Researcher: The target is an IS982 family transposase from Bacilli, or possibly one domain of it: MRSSKYTEHYTDTFITFKKIMRTVSNIYHNCVPDKIKNRRNTDQLKQRDTVIIACVIWGIINGYTIQRATYRAVCSILFPNGDFPSRSRFTRLSSNLAYTIKIIRYFFIKKLTKGELVGIIDSFPSPL

The starting design is a 63-residue minibinder: MKYSEFSKKLKKEVKGKDEDDIQQILMLAELQILENGKLPSEAEFSEEEAERYIKILKKIKKQ

The two are predicted to dock like this:
Amino acid sequence: MRSSKYTEHYTDTFITFKKIMRTVSNIYHNCVPDKIKNRRNTDQLKQRDTVIIACVIWGIINGYTIQRATYRAVCSILFPNGDFPSRSRFTRLSSNLAYTIKIIRYFFIKKLTKGELVGIIDSFPSPL
Amino acid sequence: MKYSEFSKKLKKEVKGKDEDDIQQILMLAELQILENGKLPSEAEFSEEEAERYIKILKKIKKQ
Repeated sequence: MRSSKYTEHYTDTFITFKKIMRTVSNIYHNCVPDKIKNRRNTDQLKQRDTVIIACVIWGIINGYTIQRATYRAVCSILFPNGDFPSRSRFTRLSSNLAYTIKIIRYFFIKKLTKGELVGIIDSFPSPL
Repeated sequence: MKYSEFSKKLKKEVKGKDEDDIQQILMLAELQILENGKLPSEAEFSEEEAERYIKILKKIKKQ
């Protein structure tokens, strides 16, 4: 029936990644301005912005404390066929997405509270 | 408090919410960690920040 505790953990983790991707993609496509989405050199990227963001979030949820551990897990569990950037490129892409992540968090809060942001997460104006 | 402590606090203090709602709040906290350029082991949340996330969890309508 069950193969092992670790096998079930990885299966549940993959399902969690798909849920993260759905949320990130929805907010990214609906709320992030095209100017930010349409960065130069995007045609050379192996993975979209939403995938990179979801991988980093997924790593935190799974308790990986350093980015190298996240990268190894992503490559072995989520993208075993090697269709993923190098570790140095992954790190650079993650860093370059800080502003996009700020926008996603703002609109995620707005979505969850149905636009009632007063007094919940203070003082951060719209990044737009 | 640390992210792991916040996760435990969230599940303990707001019983009756399903796991998906809790995971959405944890995702907000993770986005904050990433926005600040921190590693999860470096991240600390003030009591005020934790209470704000708990307020958001309470505002999520029951499914």

How does it sit?

Modeller: All structures and binding changes here are computed predictions, not measurements. The binder's second helix lays Met27, Leu28, Leu31 and Leu34 across a hydrophobic, helical surface that includes the target's Ile57, Ile60, Ile101, Phe108 and Leu112. The binder's Asp20 forms a salt bridge with target Lys19, and its Glu35 and Tyr53 make polar contacts with target Arg105. The first and third helices add flanking contacts.

Researcher: Does the Glu30 to Ala variant bind more tightly than the starting design?

Modeller: Yes, it is predicted to bind more tightly. Glu30, on the second helix, lies against the target's Ile60 and Ile61. Alanine still touches Ile60, while the binder's Leu26, Leu31 and Ile33 gain hydrophobic contacts. Removing a charge from this greasy patch probably lets the helix settle closer. This becomes the working design.

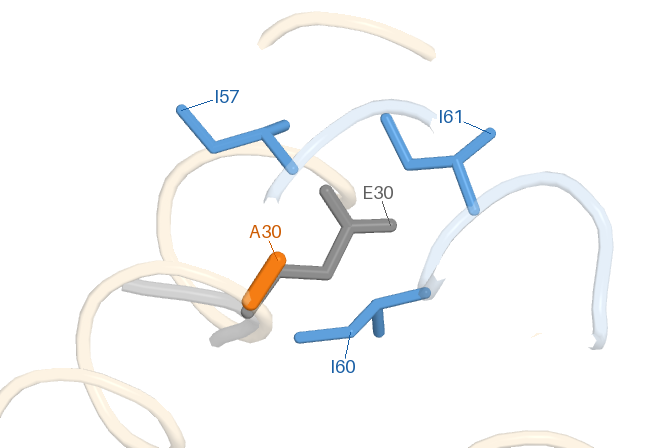
Glu30 to Ala near target Ile57, Ile60 and Ile61, with the old side chain gray, the new one orange and target residues blue. The close-ups each come from a single predicted structure, whose polar contacts are dashed; the description keeps to bonds found in a majority of the models.

Researcher: Does Ser4 to Lys with Glu35 to Met impair binding?

Modeller: No, predicted binding improves. Position 4, on the first helix, has no lasting target contact either way. On the second helix, Met35 trades the salt bridge for packing against the target's Ile101, Lys102 and Arg105. Methionine may suit the long carbon stems of those basic residues, though Lys4 could also contribute. Both mutations are carried forward.

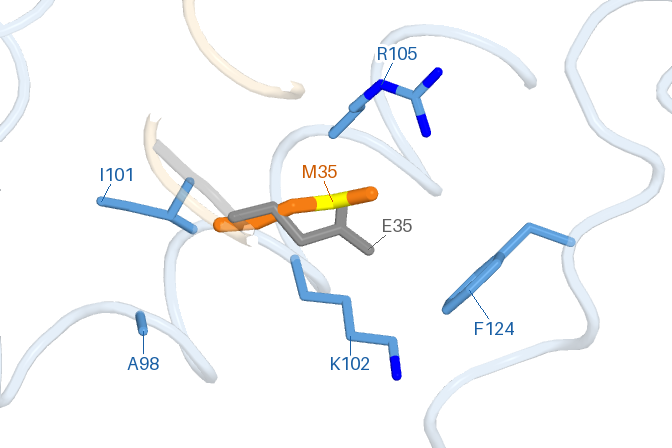
Glu35 to Met beside target Ile101, Lys102 and Arg105.

Researcher: Evaluate Ala30 to Glu with Met35 to Glu: better binder, worse binder, or equivalent?

Modeller: A far worse binder, by prediction. The salt bridge to target Arg105 returns, but the binder's Leu26 and Ile33 lose hold of the target's Ile61 and Ile60. That ion pair apparently cannot repay the cost of putting both carboxylates near hydrophobic surface. Ala30 and Met35 stay.

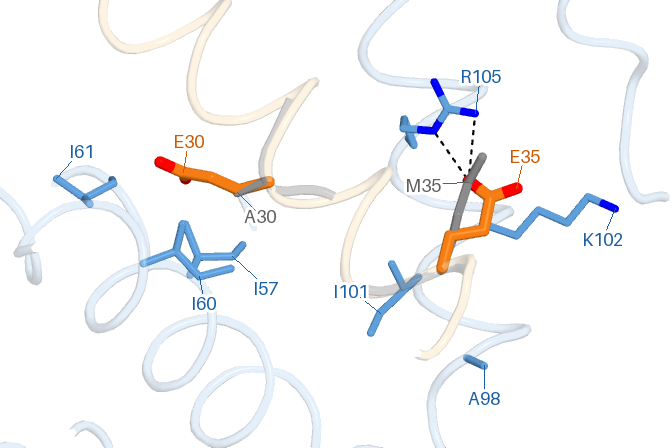
Ala30 to Glu and Met35 to Glu, with target Ile60, Ile61, Lys102 and Arg105.

Researcher: Would Gln24 to Trp with Leu31 to Trp make a stronger or weaker candidate?

Modeller: Much weaker, it seems from the prediction. The binder adopts a different pose. Position 24 leaves the target's Phe108 and Leu112 for Ile57, Ile101 and Arg105, where Leu31 used to sit, and Trp31 moves toward target Lys19 and Ile20. Together, these rings on the second helix are probably too bulky for the original fit.

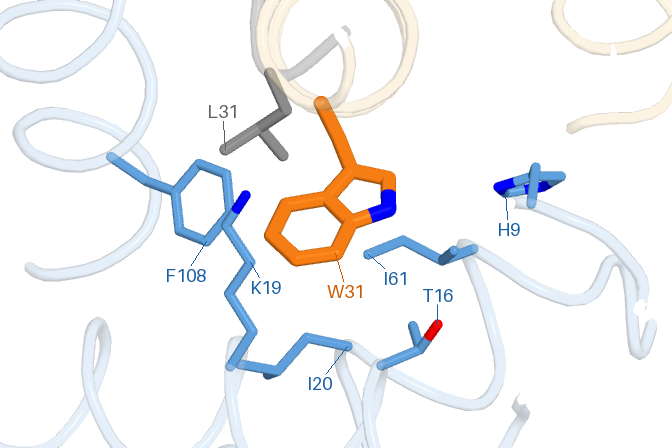
Leu31 to Trp, with the old binder laid onto the new pose near target Lys19, Ile20, Ile61 and Phe108.

Researcher: What would you anticipate from Gln23 to Trp with Pro40 to Tyr?

Modeller: A large decline in computed binding. On the second helix, Trp23 firms up glancing contacts with target Thr16 and Ile61. In the following loop, Tyr40 keeps target Thr65 but exchanges Ile60 for Ile66, and the binder's Lys59 loses its salt bridge to target Glu116. Added bulk or the loss of proline's rigidity could be responsible.

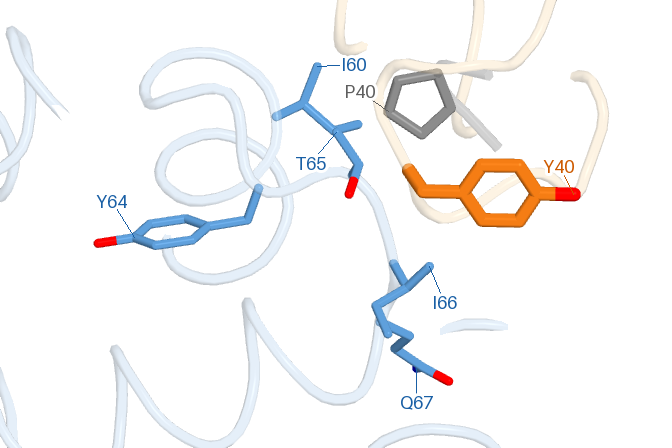
Pro40 to Tyr near target Ile60, Thr65 and Ile66.

Researcher: Would Lys55 to Glu strengthen the binder's grip?

Modeller: No, modelled binding stays roughly where it was. Neither side chain at this third-helix position makes a persistent target contact, which may be why reversing the charge matters little. The working design keeps Lys55.

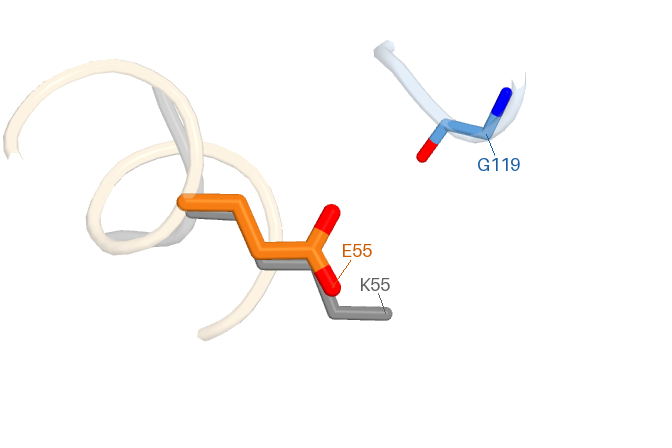
Lys55 to Glu, shown with target Gly119.

Researcher: With Ser41 to Gln and Tyr53 to Lys, does the variant bind more tightly than the working design?

Modeller: No, far less tightly in the prediction. Gln41, in the loop, rests against target Thr65, which serine only brushed. On the third helix, however, Lys53 loses tyrosine's hydrogen bond to target Arg105, and the binder's Leu31 and Met35 come away from target Ile101. Losing tyrosine is a plausible cause, since a positive lysine makes a poor partner for arginine.

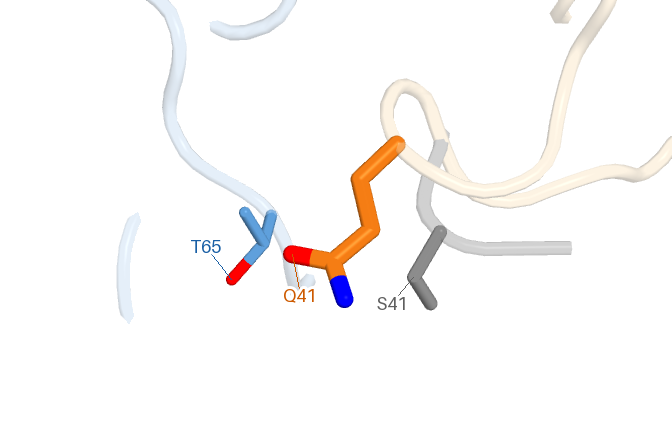
Ser41 to Gln beside target Thr65.

Researcher: Do Met27 to Leu, Ala30 to Thr and Met35 to Arg together impair binding?

Modeller: Yes, predicted binding is severely impaired. The variant cannot be placed reliably, so there are no new contacts to read. In the working design, Met27 spans the target's Ile20, Thr23, Ile57 and Phe108. Leucine's shorter reach, threonine's extra bulk, or an arginine facing target Lys102 and Arg105 might each disturb the second helix's fit.

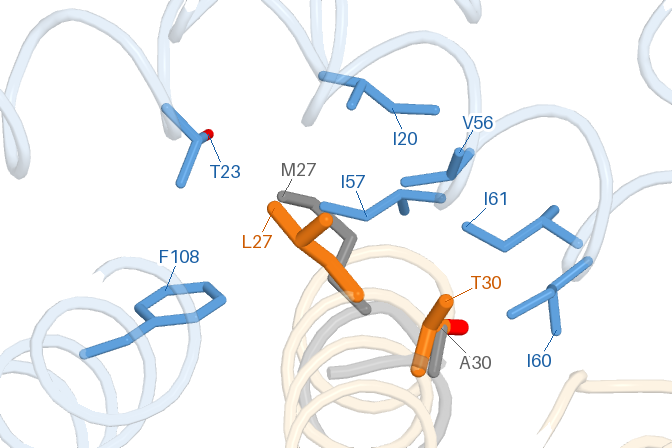
Met27 to Leu and Ala30 to Thr, laid onto the earlier pose near target Ile20, Ile57, Ile60 and Phe108.

Researcher: Evaluate Gln23 to Leu, Gln32 to Phe and Ser41 to Glu: better, worse, or equivalent?

Modeller: A worse binder, as modelled. Leu23 settles against target Thr16 and Lys19, and Glu41 against target Thr65. Phe32, on the second helix, still touches target Arg105 but cannot make glutamine's hydrogen bond. That loss may matter, even though the binder's Glu49 gains a salt bridge to the same arginine.

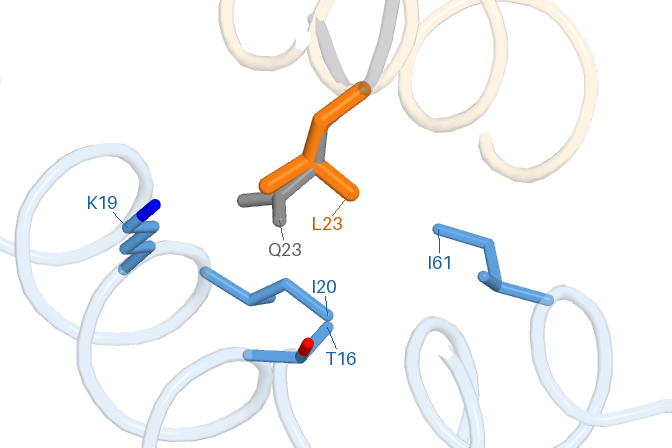
Gln23 to Leu near target Thr16, Lys19, Ile20 and Ile61.

Researcher: Would Tyr3 to Arg, Gln23 to Leu and Ile33 to Thr give a stronger or weaker candidate?

Modeller: Much weaker, the prediction suggests. Leu23 gains packing on the target's Thr16, Lys19 and Ile20. But on the first helix, Arg3 puts a charged group where an aromatic ring met target Ile60 and Ile61, and on the second, Thr33 lets go of that Ile60. The patch probably prefers nonpolar cover.

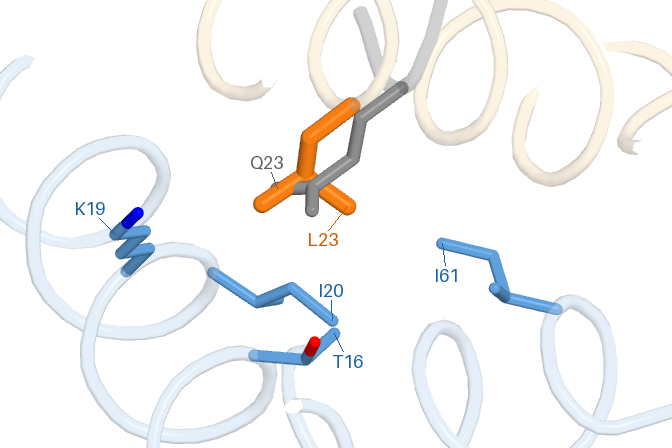
Gln23 to Leu, with target Thr16, Lys19 and Ile20.

Researcher: What outcome would you anticipate for Gln24 to Phe, Leu26 to Lys and Lys59 to Arg?

Modeller: A steep predicted decline. Phe24 keeps glutamine's partners, target Phe108 and Leu112. Lys26 replaces a hydrophobic second-helix residue with a charged one beside target Ile61, and Arg59, on the third helix, swaps the salt bridge with target Glu116 for contact with Leu117. Lys26 looks chemically the least suitable, but this step cannot separate the three.

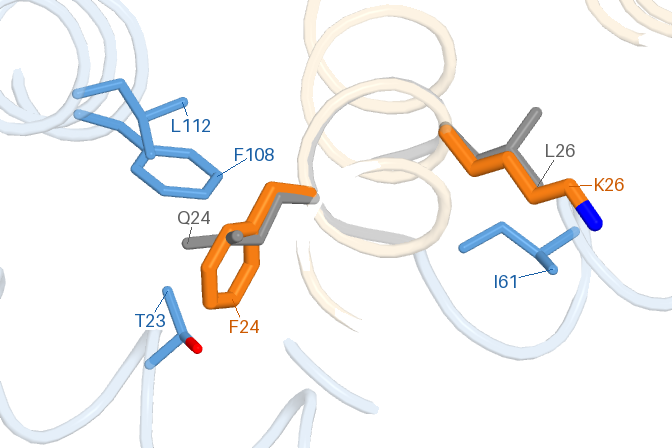
Gln24 to Phe and Leu26 to Lys near target Ile61, Phe108 and Leu112.

Researcher: Would Asp20 to His, Leu26 to Met and Leu39 to Met strengthen the grip?

Modeller: No, they greatly weaken the modelled grip. His20, early in the second helix, gives up the salt bridge to target Lys19, and Met26 only grazes target Ile61. In the loop, Met39 makes fuller contact with target Gln67, but that peripheral gain seems too little to compensate.

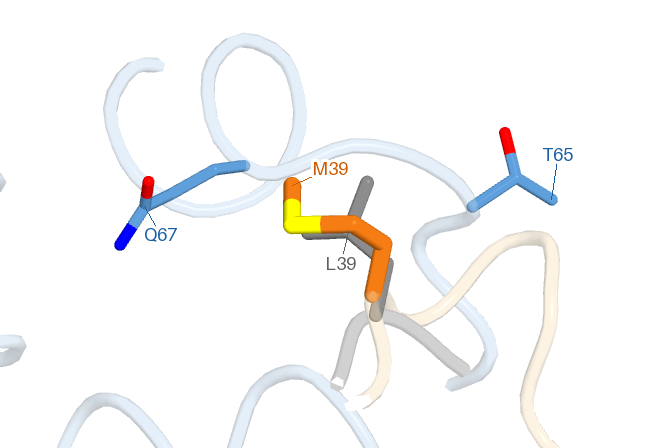
Leu39 to Met beside target Thr65 and Gln67.

Researcher: Does the Tyr53 to Val variant bind more tightly than the working design?

Modeller: No, it is predicted to bind far less tightly. Valine is short and has no hydroxyl, so the hydrogen bond to target Arg105 disappears. The binder's Leu28 also loses target Leu112, and its Leu31 loses target Ile101. This mutation comes alone, so it isolates the value of Tyr53, which may help seat the neighbouring helix.

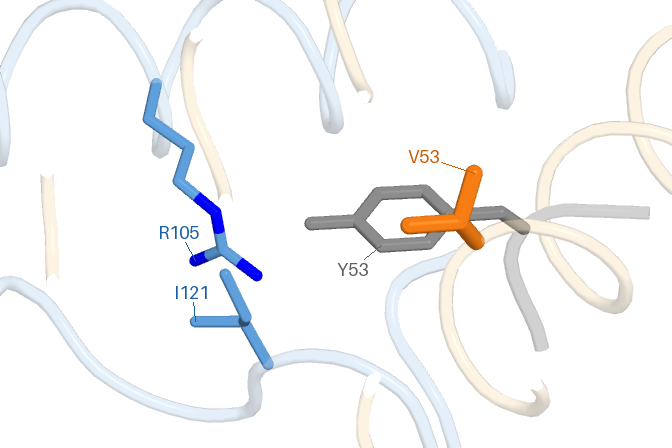
Tyr53 to Val, with target Arg105 and Ile121.

Researcher: Does Leu28 to Ser with Tyr53 to Gln impair binding?

Modeller: Yes, computed binding suffers badly, and no dependable pose emerges. In the working design, Leu28 nestles among the target's Phe108, Ile109 and Leu112. A small, polar serine would probably leave that space unfilled, while glutamine may not reach target Arg105 as tyrosine does.

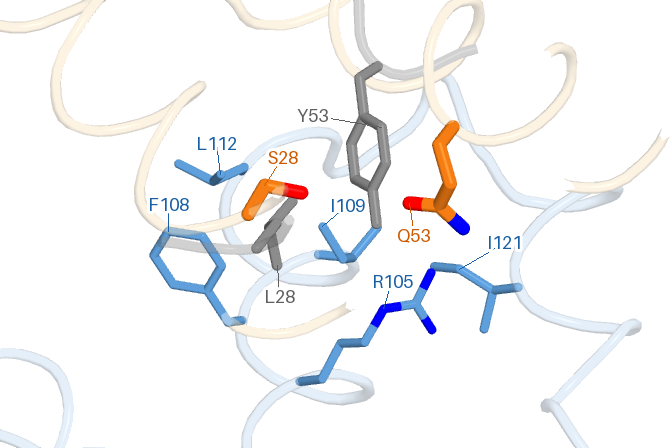
Leu28 to Ser and Tyr53 to Gln, with target Arg105, Phe108, Ile109 and Leu112.

Researcher: Evaluate Ile25 to Met: better binder, worse, or equivalent?

Modeller: Far worse, according to the prediction. Ile25, on the second helix, makes no consistent target contact. Met25 reaches target Leu112, but the pose shifts toward target Phe14, and the binder's Leu26, Met27 and Leu31 lose central hydrophobic contacts. Isoleucine may support the binder's own fold, though the interface contacts cannot establish that.

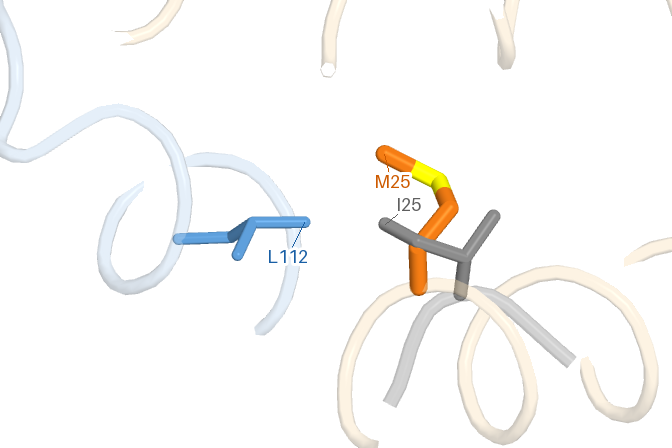
Ile25 to Met near target Leu112.

Researcher: Would Asp20 to Met, Leu28 to Met and Met35 to Val make a stronger or weaker candidate?

Modeller: A much weaker one is expected. Met20 cannot form the salt bridge with target Lys19, and Met28 keeps target Phe108 and Ile109 but loses Leu112. Val35 retains methionine's partners. The lost charge pair and the poorer fit at position 28 are both plausible causes.

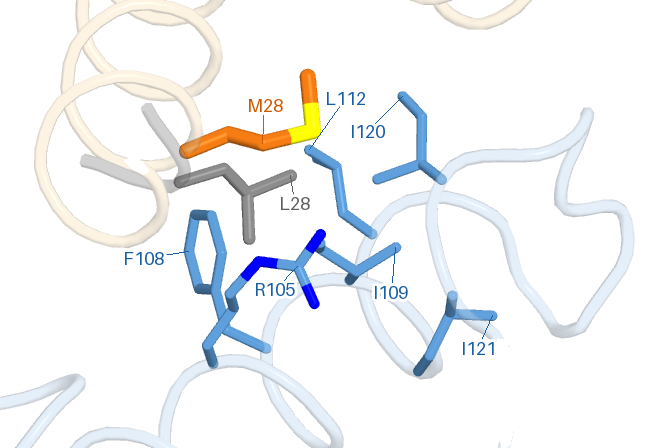
Leu28 to Met among target Phe108, Ile109 and Leu112.

Researcher: What would you anticipate from Met27 to Thr with Tyr53 to Phe?

Modeller: A sharp decline in predicted binding. The shorter Thr27 holds the target's Ile57 and Phe108 but no longer reaches its Ile20 and Thr23. Phe53 keeps the ring but lacks the hydroxyl that bonds to target Arg105. Either loss could account for the result.

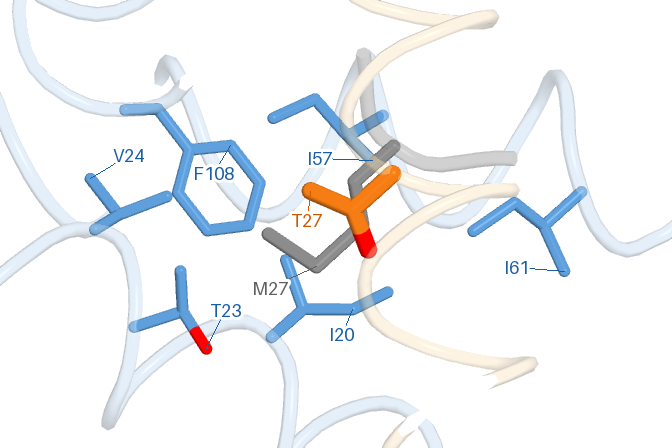
Met27 to Thr near target Ile20, Thr23, Ile57 and Phe108.

Researcher: Would Gln32 to Asp strengthen how the binder grips the target?

Modeller: No, the computed grip is much weaker. Aspartate replaces the hydrogen bond to target Arg105 with a salt bridge, yet the binder's Leu26, Leu31 and Leu34 lose the target's Ile61, Ile101 and Ile57, respectively. Pairing through a shorter side chain may pull the helix off its hydrophobic seat.

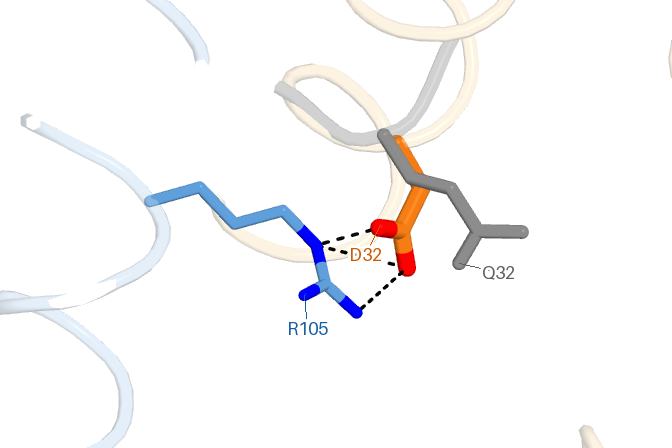
Gln32 to Asp beside target Arg105.

Researcher: With Gln23 to Leu, Gln24 to His and Leu31 to Met, does the variant bind more tightly than the working design?

Modeller: Yes, more tightly, as predicted. Leu23 lies against the target's Thr16, Lys19 and Ile20, which glutamine only skimmed, and His24 keeps target Phe108 and Leu112. Met31 retains target Ile57, Ile101 and Arg105 and adds Phe108, although the binder's Met35 loses Ile101. Broader nonpolar packing probably helps, but no single mutation can take the credit, and Leu23 also appears in two weaker variants. All three join the working design.

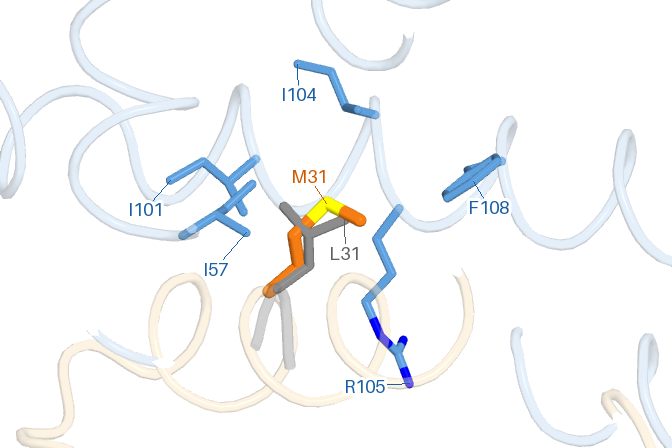
Leu31 to Met among target Ile57, Ile101, Arg105 and Phe108.

Researcher: Which design is best overall?

Modeller: The one from that step: MKYKEFSKKLKKEVKGKDEDDILHILMLAAMQILMNGKLPSEAEFSEEEAERYIKILKKIKKQ

It carries Ser4 to Lys, Gln23 to Leu, Gln24 to His, Glu30 to Ala, Leu31 to Met and Glu35 to Met. It is predicted to bind far better than the starting design, with a confidently modelled interface.

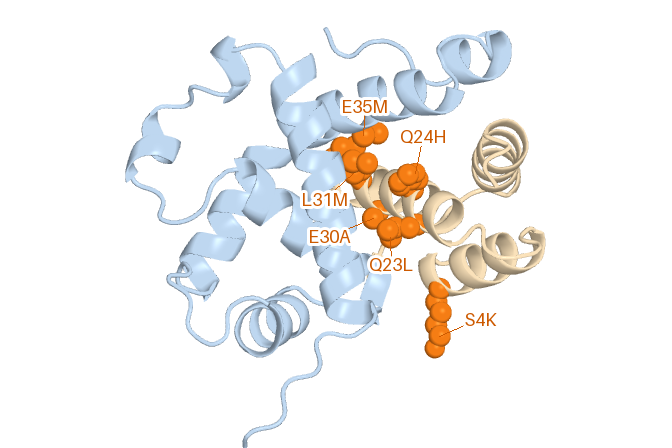
The final complex, with the target pale blue, the binder pale orange and side chains that differ from the start as orange spheres.

Researcher: What does this target want from a binder?

Modeller: The predictions favor a second helix with a closely fitted nonpolar face. That means a small alanine at position 30 against target Ile57 and Ile60, flexible methionines at 27, 31 and 35, and aliphatic side chains at 23, 26, 28, 33 and 34. Of these, only Ala30 has support from a lone mutation. Around that face, they favor keeping Tyr53 and a neutral Gln32 hydrogen-bonded to target Arg105, and probably Asp20 paired with target Lys19. Ile25 is worth keeping despite its lack of target contact.

They disfavor charges beside the target's Ile60 and Ile61, tryptophans together at binder positions 24 and 31, and a new salt bridge or peripheral contact that comes at the expense of the central hydrophobic packing.